Mutating a nanobody against a ParB/Sulfiredoxin domain-containing protein

Target, a ParB/Sulfiredoxin domain-containing protein from Chitinophagaceae: MLKIISKENLATFIVENEIALIPTHAKLSLPIINRMYRKMSAGIRFPAIKVEGRLICDGHHRYLASLLAKFPLERIPGMITSATSGVQWTSVCFEETDWDTSEEINFLNAQDAEYNNIDIAELAVLLQ

Starting nanobody, numbered sequentially along the chain: EVQLVESGGGLVQPGGSLRLSCAASGRTSNVYYMGWYRQAPGKGRELVAGIIGIDDNTGYADSVKGRFTISRDNAKNTLYLQMNSLRPEDTAVYYCAFRIGVYTGGGFTIERYWGQGTLVTVSS

Structure prediction before any mutation:
Amino acid sequence: MLKIISKENLATFIVENEIALIPTHAKLSLPIINRMYRKMSAGIRFPAIKVEGRLICDGHHRYLASLLAKFPLERIPGMITSATSGVQWTSVCFEETDWDTSEEINFLNAQDAEYNNIDIAELAVLLQ
Amino acid sequence: EVQLVESGGGLVQPGGSLRLSCAASGRTSNVYYMGWYRQAPGKGRELVAGIIGIDDNTGYADSVKGRFTISRDNAKNTLYLQMNSLRPEDTAVYYCAFRIGVYTGGGFTIERYWGQGTLVTVSS
């Protein structure tokens, strides 16, 4: 099991595995995937992803993190428009840039703790 | 079902050491997290140290960093807490808990199982 998800090991994972759902975004943030991966590896639950057919409508980061952490997520129906189209996982750009600010990360940690019925201090220990 | 049994608590002088054990039995596959919690009189239960099951990464509360060491023996399904340089404020009932992935009727979830606790008293 990987401690940190890099571009290289994620690309290898994508090629070596038959990923069932199809992305609808061309870019994803590697730091966000890593934070979710670490949380899921510690048993932190996340909300369902939204899916229509095989297309991911919402939840791309947590879907990939869930596969890497072997943490099944629930699926609920999503919405697509005529502009929505699938892309290949191999063509998705995994950006090194963190799309979340420090303030947003703190807010999301508080939300994750509440969703899991743990206090923020416990989550802080889990994430070290 | 999972059953956790703590042992190793007792009375110790300040500066002393104790080693706690948590033996797990029953359905112990798919363990995500194993942790030691403590509850002092009149206080809430707090996570002291934990191990992530899949990669053995460890974390510690600030109050015990450098003094306590968590470890496990996968072959024996046993979790340990080595407590060194004990202080009176470490006095508490210590509990182990496991977070285990289970499939229920409608899906996958995480269940947390607790031991009964073992008392640690640090006093002159």

All structures and binding outcomes described here were computed predictions, and none was measured.

Mutant 1. The nanobody's Asp55, in CDR2, was mutated to Gly. The aspartate had formed a salt bridge with the target's Arg38. The modelled interface deteriorated sharply, and the starting design remained the parent. The mutant could not be placed reliably on the target. Glycine offers no charge to an arginine and also loosens the backbone, so either a lost ion pair or a floppier loop may have been responsible.

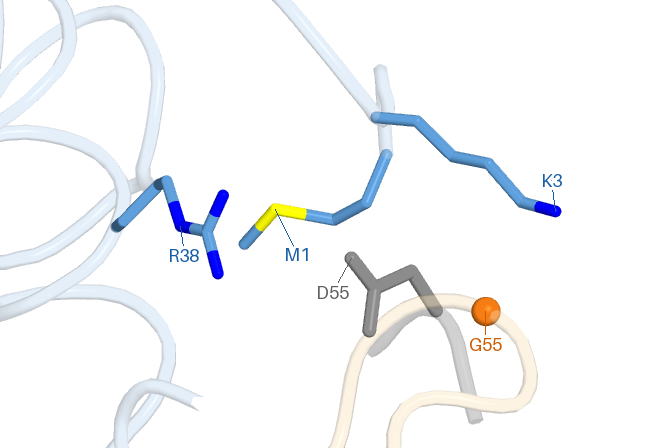
Asp55 to Gly near the target's Met1, Lys3 and Arg38, with the old side chain in gray, the new one in orange and target residues in blue. Only one of the repeated predictions is pictured each time, with dashes for its possible hydrogen bonds; a bond that most other predictions lack is treated as absent in the text.

Mutant 2. In CDR1, Tyr32 was changed to Leu. The tyrosine had rested against the target's Gly43 and Phe71 and hydrogen-bonded to the backbone of its Lys70. The result was a large deterioration of the modelled interface, and the mutation was discarded. No dependable binding mode emerged. Leucine is hydrophobic, but it is shorter and branched, and it probably could not replace a flat ring lying against a glycine and a phenylalanine.

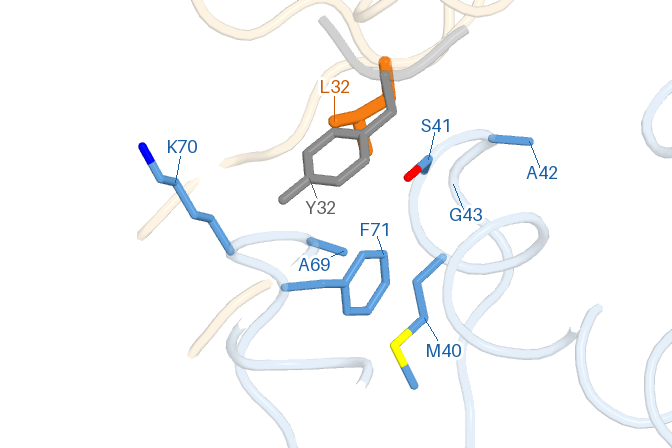
Tyr32 to Leu, with the target's Met40 to Gly43 and Ala69 to Phe71.

Mutant 3. Thr58 to Tyr altered a CDR2 residue that only grazed the target's Gln128. Compared with the parent, the modelled interface deteriorated greatly, so Thr58 stayed. The tyrosine reached Gln128 no better. Elsewhere, the nanobody's Asn57 lost its hydrogen bond to the backbone of Gln128, and its Ile110 came away from the target's Arg45. The bulky ring may have shifted how the nanobody sat while adding nothing in return.

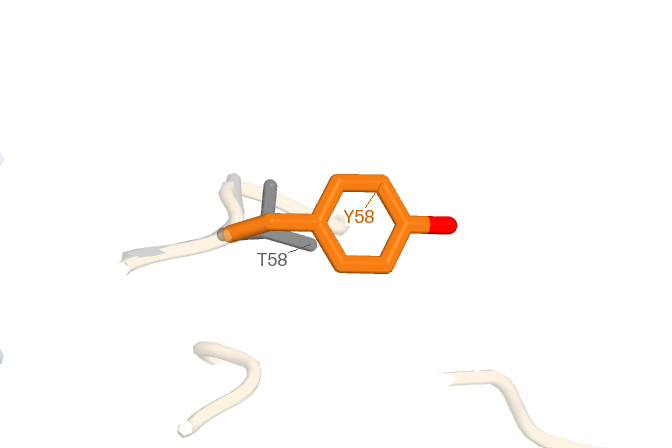
Thr58 to Tyr, with no target residue near enough to be drawn.

Mutant 4. Glu111 to Lys reversed the charge of a CDR3 residue that had no lasting contact with the target. The modelled interface improved, and this mutant became the parent. The lysine did not engage the target either, so contacts did not explain the gain. An effect on the loop's conformation or on longer-range electrostatics was possible.

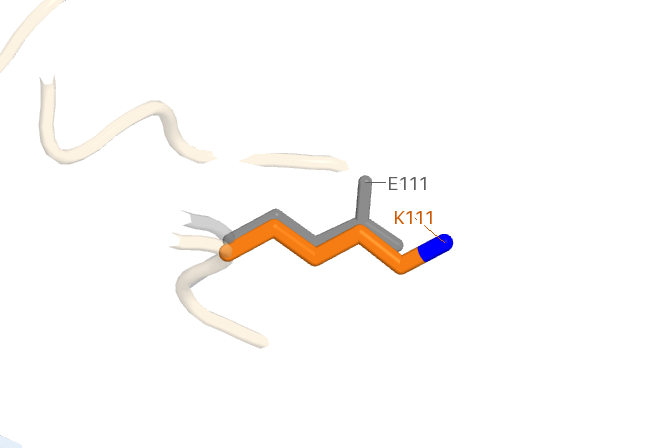
Glu111 to Lys, with no target residue within drawing range.

Mutant 5. Arg99, in CDR3, was replaced by Glu. The arginine had paired with the target's Glu122 in the starting design, and in the current parent it hydrogen-bonded to the backbone of the target's Gly43. With this mutation the modelled interface deteriorated severely, and the parent was retained. The mutant's position on the target was uncertain. Glutamate is shorter and cannot donate a hydrogen bond to a backbone carbonyl, which likely mattered. Its negative charge may also have been unwelcome near Glu122.

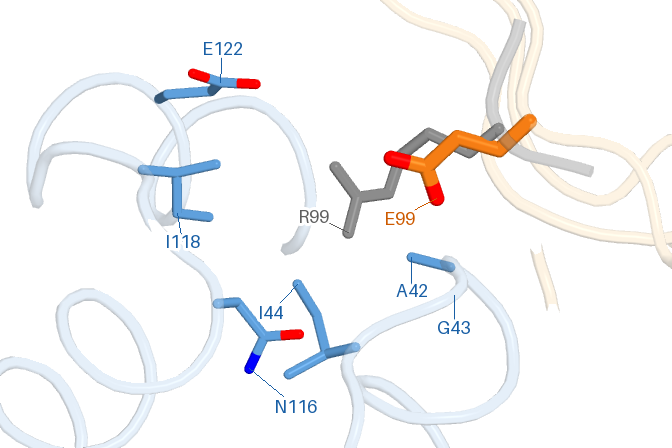
Arg99 to Glu, laid onto the parent's pose, with the target's Ala42, Gly43, Ile44 and Glu122.

Mutant 6. Two mutations were made together, Gly59 to Asn in CDR2 and Arg99 to Phe in CDR3. The glycine had brushed the target's Val125 and Gln128, while the arginine bonded to the backbone of its Gly43. The modelled interface deteriorated heavily, and neither mutation was kept. No convincing complex was predicted. Like glutamate, phenylalanine lacks arginine's hydrogen-bond donors, which suggested a common cause, although crowding from a side chain at position 59 could have contributed.

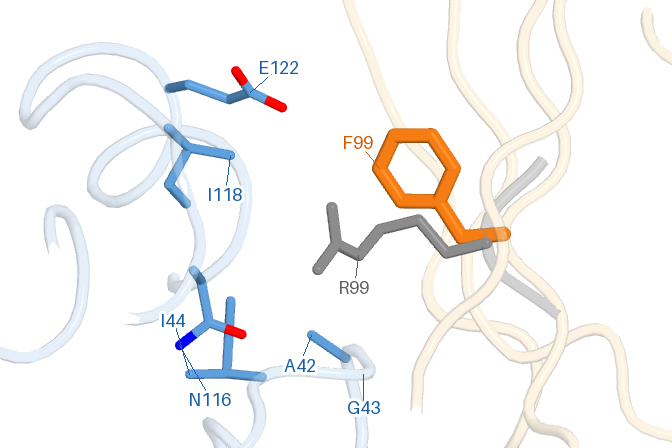
Arg99 to Phe, superimposed on the parent's pose, with the target's Ala42, Gly43, Ile44 and Glu122.

Mutant 7. Val31 to Thr in CDR1 was combined with Gly53 to Val in CDR2. Neither original residue touched the target consistently. Here the modelled interface improved, and both mutations passed into a new parent that already carried Lys111. The new side chains also stayed clear of the target, leaving the gain unexplained by contacts. Threonine suits an exposed site and valine restricts the backbone more than glycine, but the two effects could not be separated.

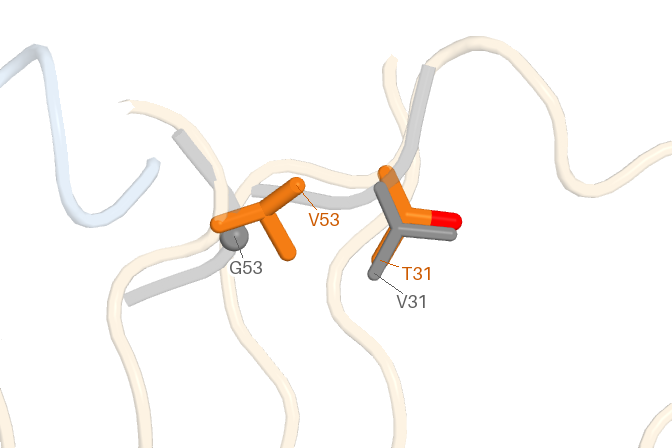
Val31 to Thr and Gly53 to Val, with no target residue close enough to appear.

Mutant 8. This mutant paired Asn57 to Ile in CDR2 with Ile110 to Val in CDR3. The asparagine had hydrogen-bonded to the backbone of the target's Gln128, and the isoleucine had lain against its Gly43, Arg45 and Phe71. The modelled interface was essentially unchanged, and the parent stood. Ile57 gave up the hydrogen bond but packed against the target's Met1, Leu2 and Lys3, and the nanobody's Ile52 gained contact with the target's Arg38. Val110 kept all of isoleucine's partners. New packing may have offset the lost bond, while a slightly smaller branched side chain seemed adequate at position 110.

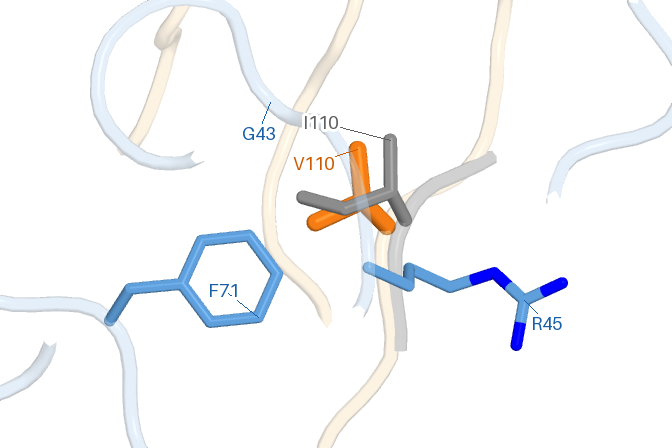
Ile110 to Val beside the target's Gly43, Arg45 and Phe71.

Mutant 9. Within CDR3, Phe108 became Trp and Ile110 became Gly. Phe108 had packed against the target's Phe71 and Pro72, next to the patch covered by Ile110. A steep deterioration of the modelled interface followed, and both mutations were dropped. The nanobody no longer docked in a trustworthy way. Glycine removed the hydrophobic side chain that valine had preserved, and tryptophan may have been too large for its site. Either could have spoiled the packing around the target's Phe71.

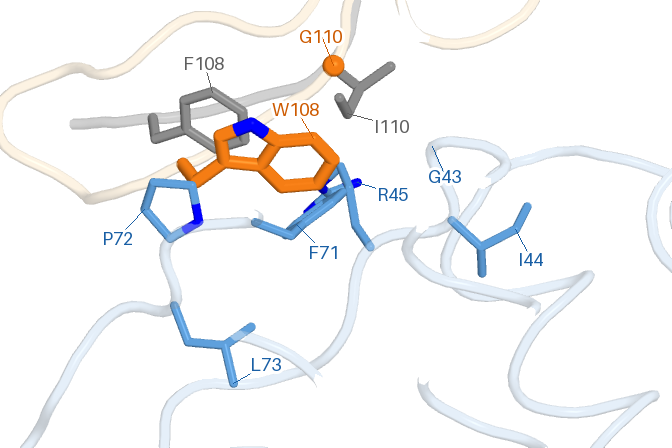
Phe108 to Trp and Ile110 to Gly, laid onto the parent's pose, with the target's Gly43, Arg45, Phe71 and Pro72.

Mutant 10. Gly59 to Glu in CDR2 came with Arg112 to Glu in CDR3. The glycine had lightly touched the target's Val125 and Gln128, and the arginine had formed a salt bridge with its Glu122. The modelled interface deteriorated markedly, so the parent was kept. The prediction left the binding mode unresolved. Glu112 would have put a negative charge beside the target's Glu122, making repulsion a plausible cause. However, Gly59 had again been given a side chain, so the blame could not be assigned.

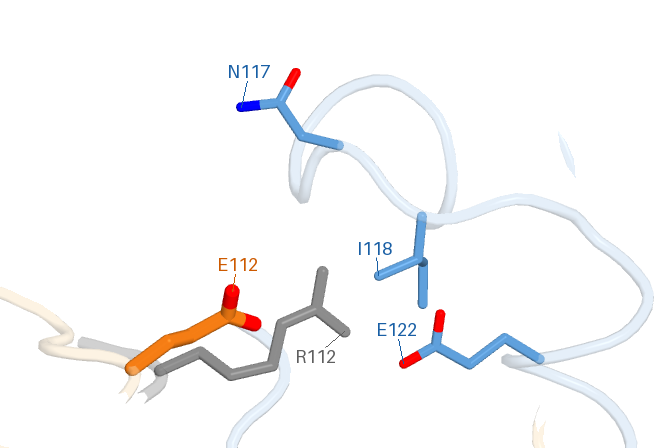
Arg112 to Glu, overlaid on the parent's pose, with the target's Asn117, Ile118 and Glu122.

Mutant 11. Adjacent CDR3 residues were mutated, Thr109 to Asp and Ile110 to His. The threonine had only skimmed the target's Arg45, whereas the isoleucine packed against its Gly43, Arg45 and Phe71. Again the modelled interface deteriorated greatly, and the pair was rejected. The nanobody took up a different pose. Asp109 hydrogen-bonded to the target's His25, Gly59 and His60 but lay close to the like charge of its Asp58, while His110 bonded to and packed against its His25. Polar residues probably suited the original patch poorly, and new hydrogen bonds at another site did not compensate.

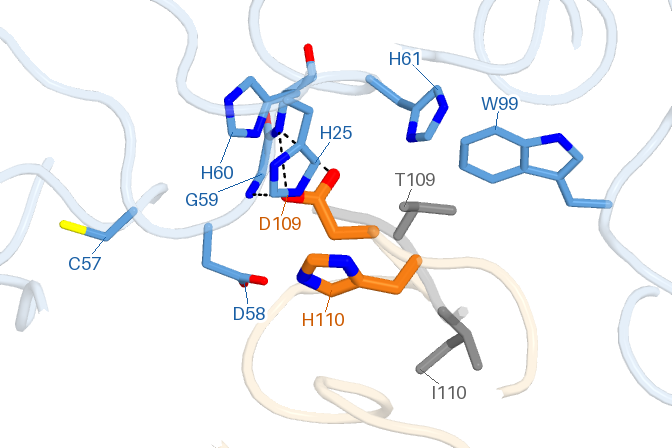
Thr109 to Asp and Ile110 to His, with the parent laid onto the new pose near the target's His25, Asp58, Gly59 and His60.

Mutant 12. Arg112 to Leu was tested alone, at the CDR3 position that made a salt bridge with the target's Glu122. The modelled interface held roughly steady, and the parent was not replaced. Leucine made no persistent contact with the target, so this salt bridge appeared dispensable. Mutant 10 was therefore better explained by repulsion, by the mutation at Gly59, or by both.

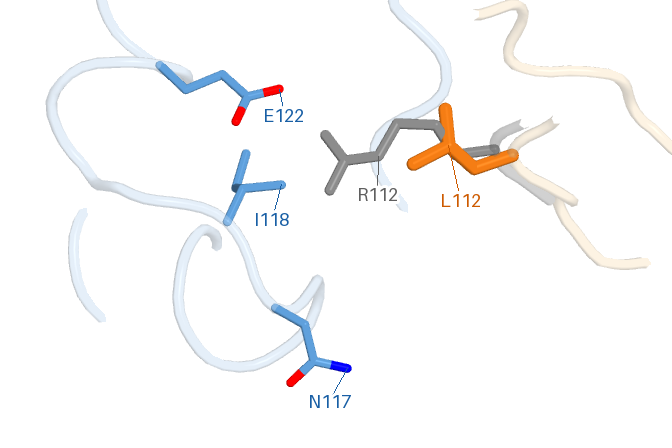
Arg112 to Leu near the target's Asn117, Ile118 and Glu122.

Mutant 13. Phe108 to Leu and Ile110 to Pro changed the CDR3 residues that flanked the target's Phe71, with Phe108 also reaching its Pro72 and Ile110 its Gly43 and Arg45. The modelled interface deteriorated drastically, and neither was carried forward. No credible arrangement of the two proteins was found. Leucine removed an aromatic ring, and proline constrained the backbone and removed its amide hydrogen. Either might have disrupted the loop's fit, even though both residues are nonpolar.

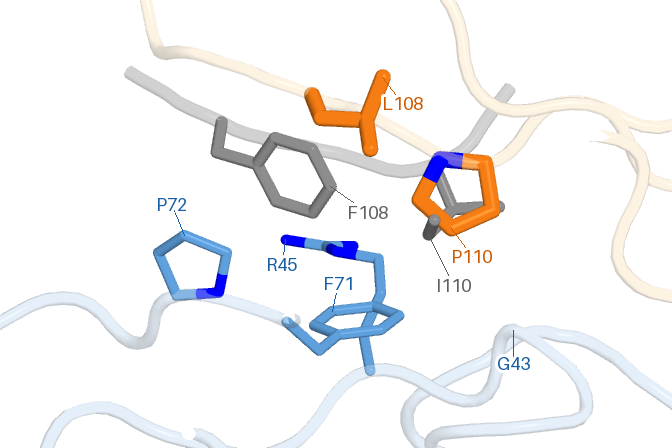
Phe108 to Leu and Ile110 to Pro, with the target's Gly43, Arg45, Phe71 and Pro72.

Mutant 14. Tyr33 to His in CDR1 accompanied Thr109 to Val in CDR3. The tyrosine had packed against the target's Ala42 and Leu126, and the threonine had marginal contact with its Arg45. The modelled interface neither improved nor deteriorated appreciably, leaving the parent in place. His33 kept the same partners, and Val109 made no stable contact. The nanobody's Tyr103 gained the target's Pro72, while its Ile110 lost the target's Arg45. Position 33 apparently did not need a side chain as large as tyrosine.

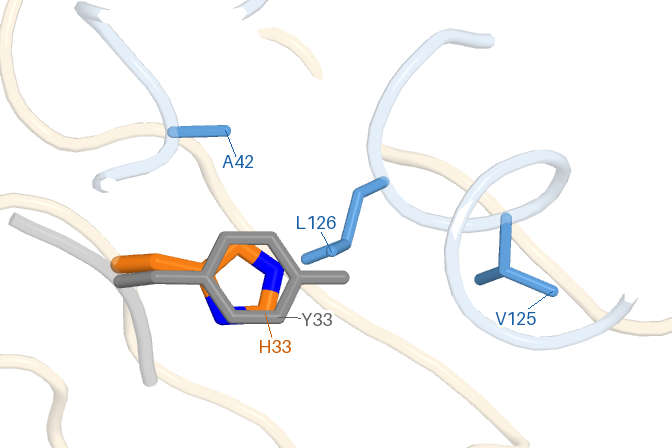
Tyr33 to His beside the target's Ala42, Val125 and Leu126.

Mutant 15. Tyr32 to Phe in CDR1 was made together with Gly106 to Ala in CDR3. In this parent the tyrosine lay against the target's Ser41, Gly43 and Phe71 and bonded to the backbone of its Lys70, and the glycine just reached its Glu74. Little changed in the modelled interface, and the mutations were not adopted. Phe32 preserved the packing without the hydrogen bond, and Ala106 remained peripheral. Set against the leucine of mutant 2, this suggested that the ring mattered more than the hydroxyl.

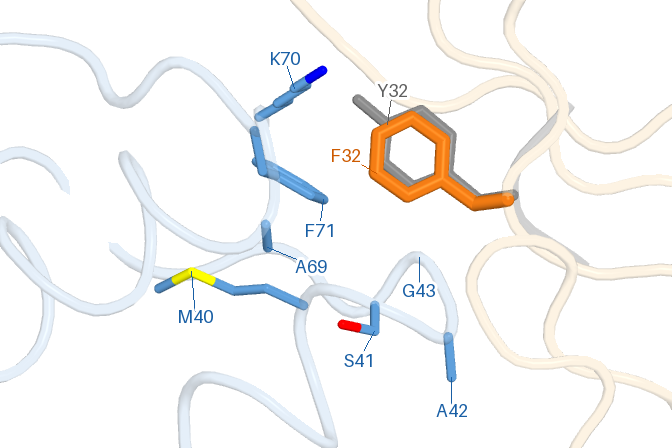
Tyr32 to Phe, with the target's Ser41, Gly43, Lys70 and Phe71.

Mutant 16. Tyr33 to Thr in CDR1 was joined by Ile54 to Ala in CDR2. The tyrosine had contacted the target's Ala42 and Leu126, and the isoleucine its Met1. The modelled interface improved, and both mutations were kept. The smaller residues retained those partners. The nanobody's Ile52 gained the target's Leu126, and its Arg99 exchanged a salt bridge with the target's Glu122, present in this parent, for hydrogen bonds to the backbone of Ala42 and Gly43. The nanobody's Tyr32 lost its bond to the target's Lys70. Reduced bulk may have allowed a closer fit, though neither mutation could be credited alone.

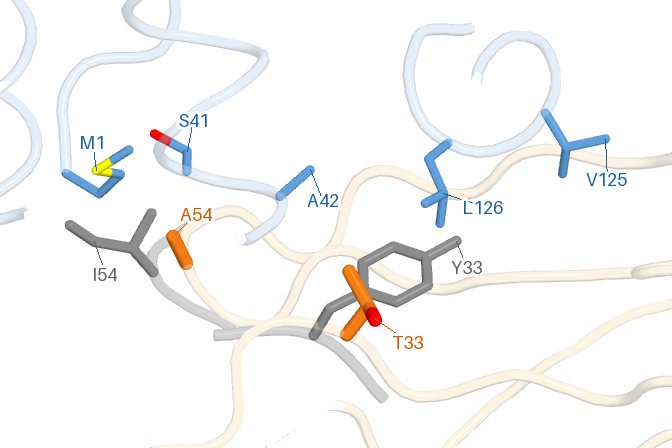
Tyr33 to Thr and Ile54 to Ala, with the target's Met1, Ala42 and Leu126 among the residues drawn.

Mutant 16 was the best design overall, with a confidently predicted interface far better than that of the start. It carried Val31 to Thr, Tyr33 to Thr, Gly53 to Val, Ile54 to Ala and Glu111 to Lys.

Final nanobody: EVQLVESGGGLVQPGGSLRLSCAASGRTSNTYTMGWYRQAPGKGRELVAGIIVADDNTGYADSVKGRFTISRDNAKNTLYLQMNSLRPEDTAVYYCAFRIGVYTGGGFTIKRYWGQGTLVTVSS

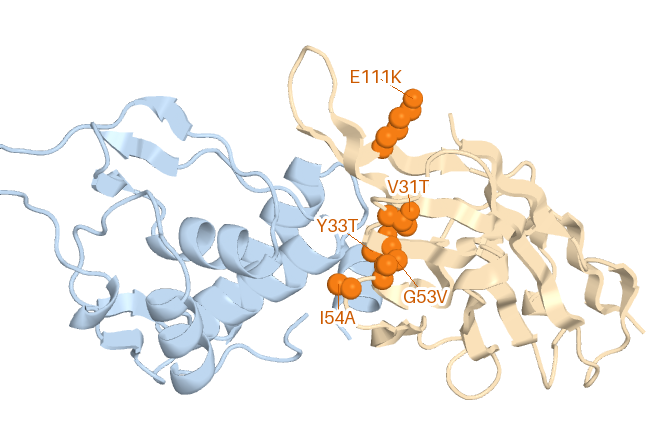
The final complex, with the target in pale blue, the nanobody in pale orange and side chains that differ from the start as orange spheres.

Around the target's Gly43, Phe71 and Pro72, the predictions favored an aromatic ring at nanobody position 32, Phe at 108 and a branched hydrophobic residue, Ile or Val, at 110. They favored Arg at 99, whose hydrogen-bond donors reached the target's backbone at Ala42 and Gly43. Along the target's helix bearing Glu122, Val125 and Leu126, the framework residues Tyr37 and Leu47 supplied contacts, and the backbone of the nanobody's Tyr60 bonded to the target's Gln128, although these positions were never varied. Small residues at 33 and 54 were favored as a pair, alongside Ile52. So were Thr31 with Val53, and Lys111, all without steady target contact.

The predictions tolerated losing the hydroxyl at nanobody position 32 or the salt bridge at 112. They disfavored Leu at 32, a bulky ring at 58, Glu or Phe at 99, and Gly at 55, even though Asp55's salt bridge was not among the final contacts. On evidence from paired mutations only, they also argued against a side chain at 59, an acid at 112, replacing Phe108, and putting Gly, Pro or His at 110.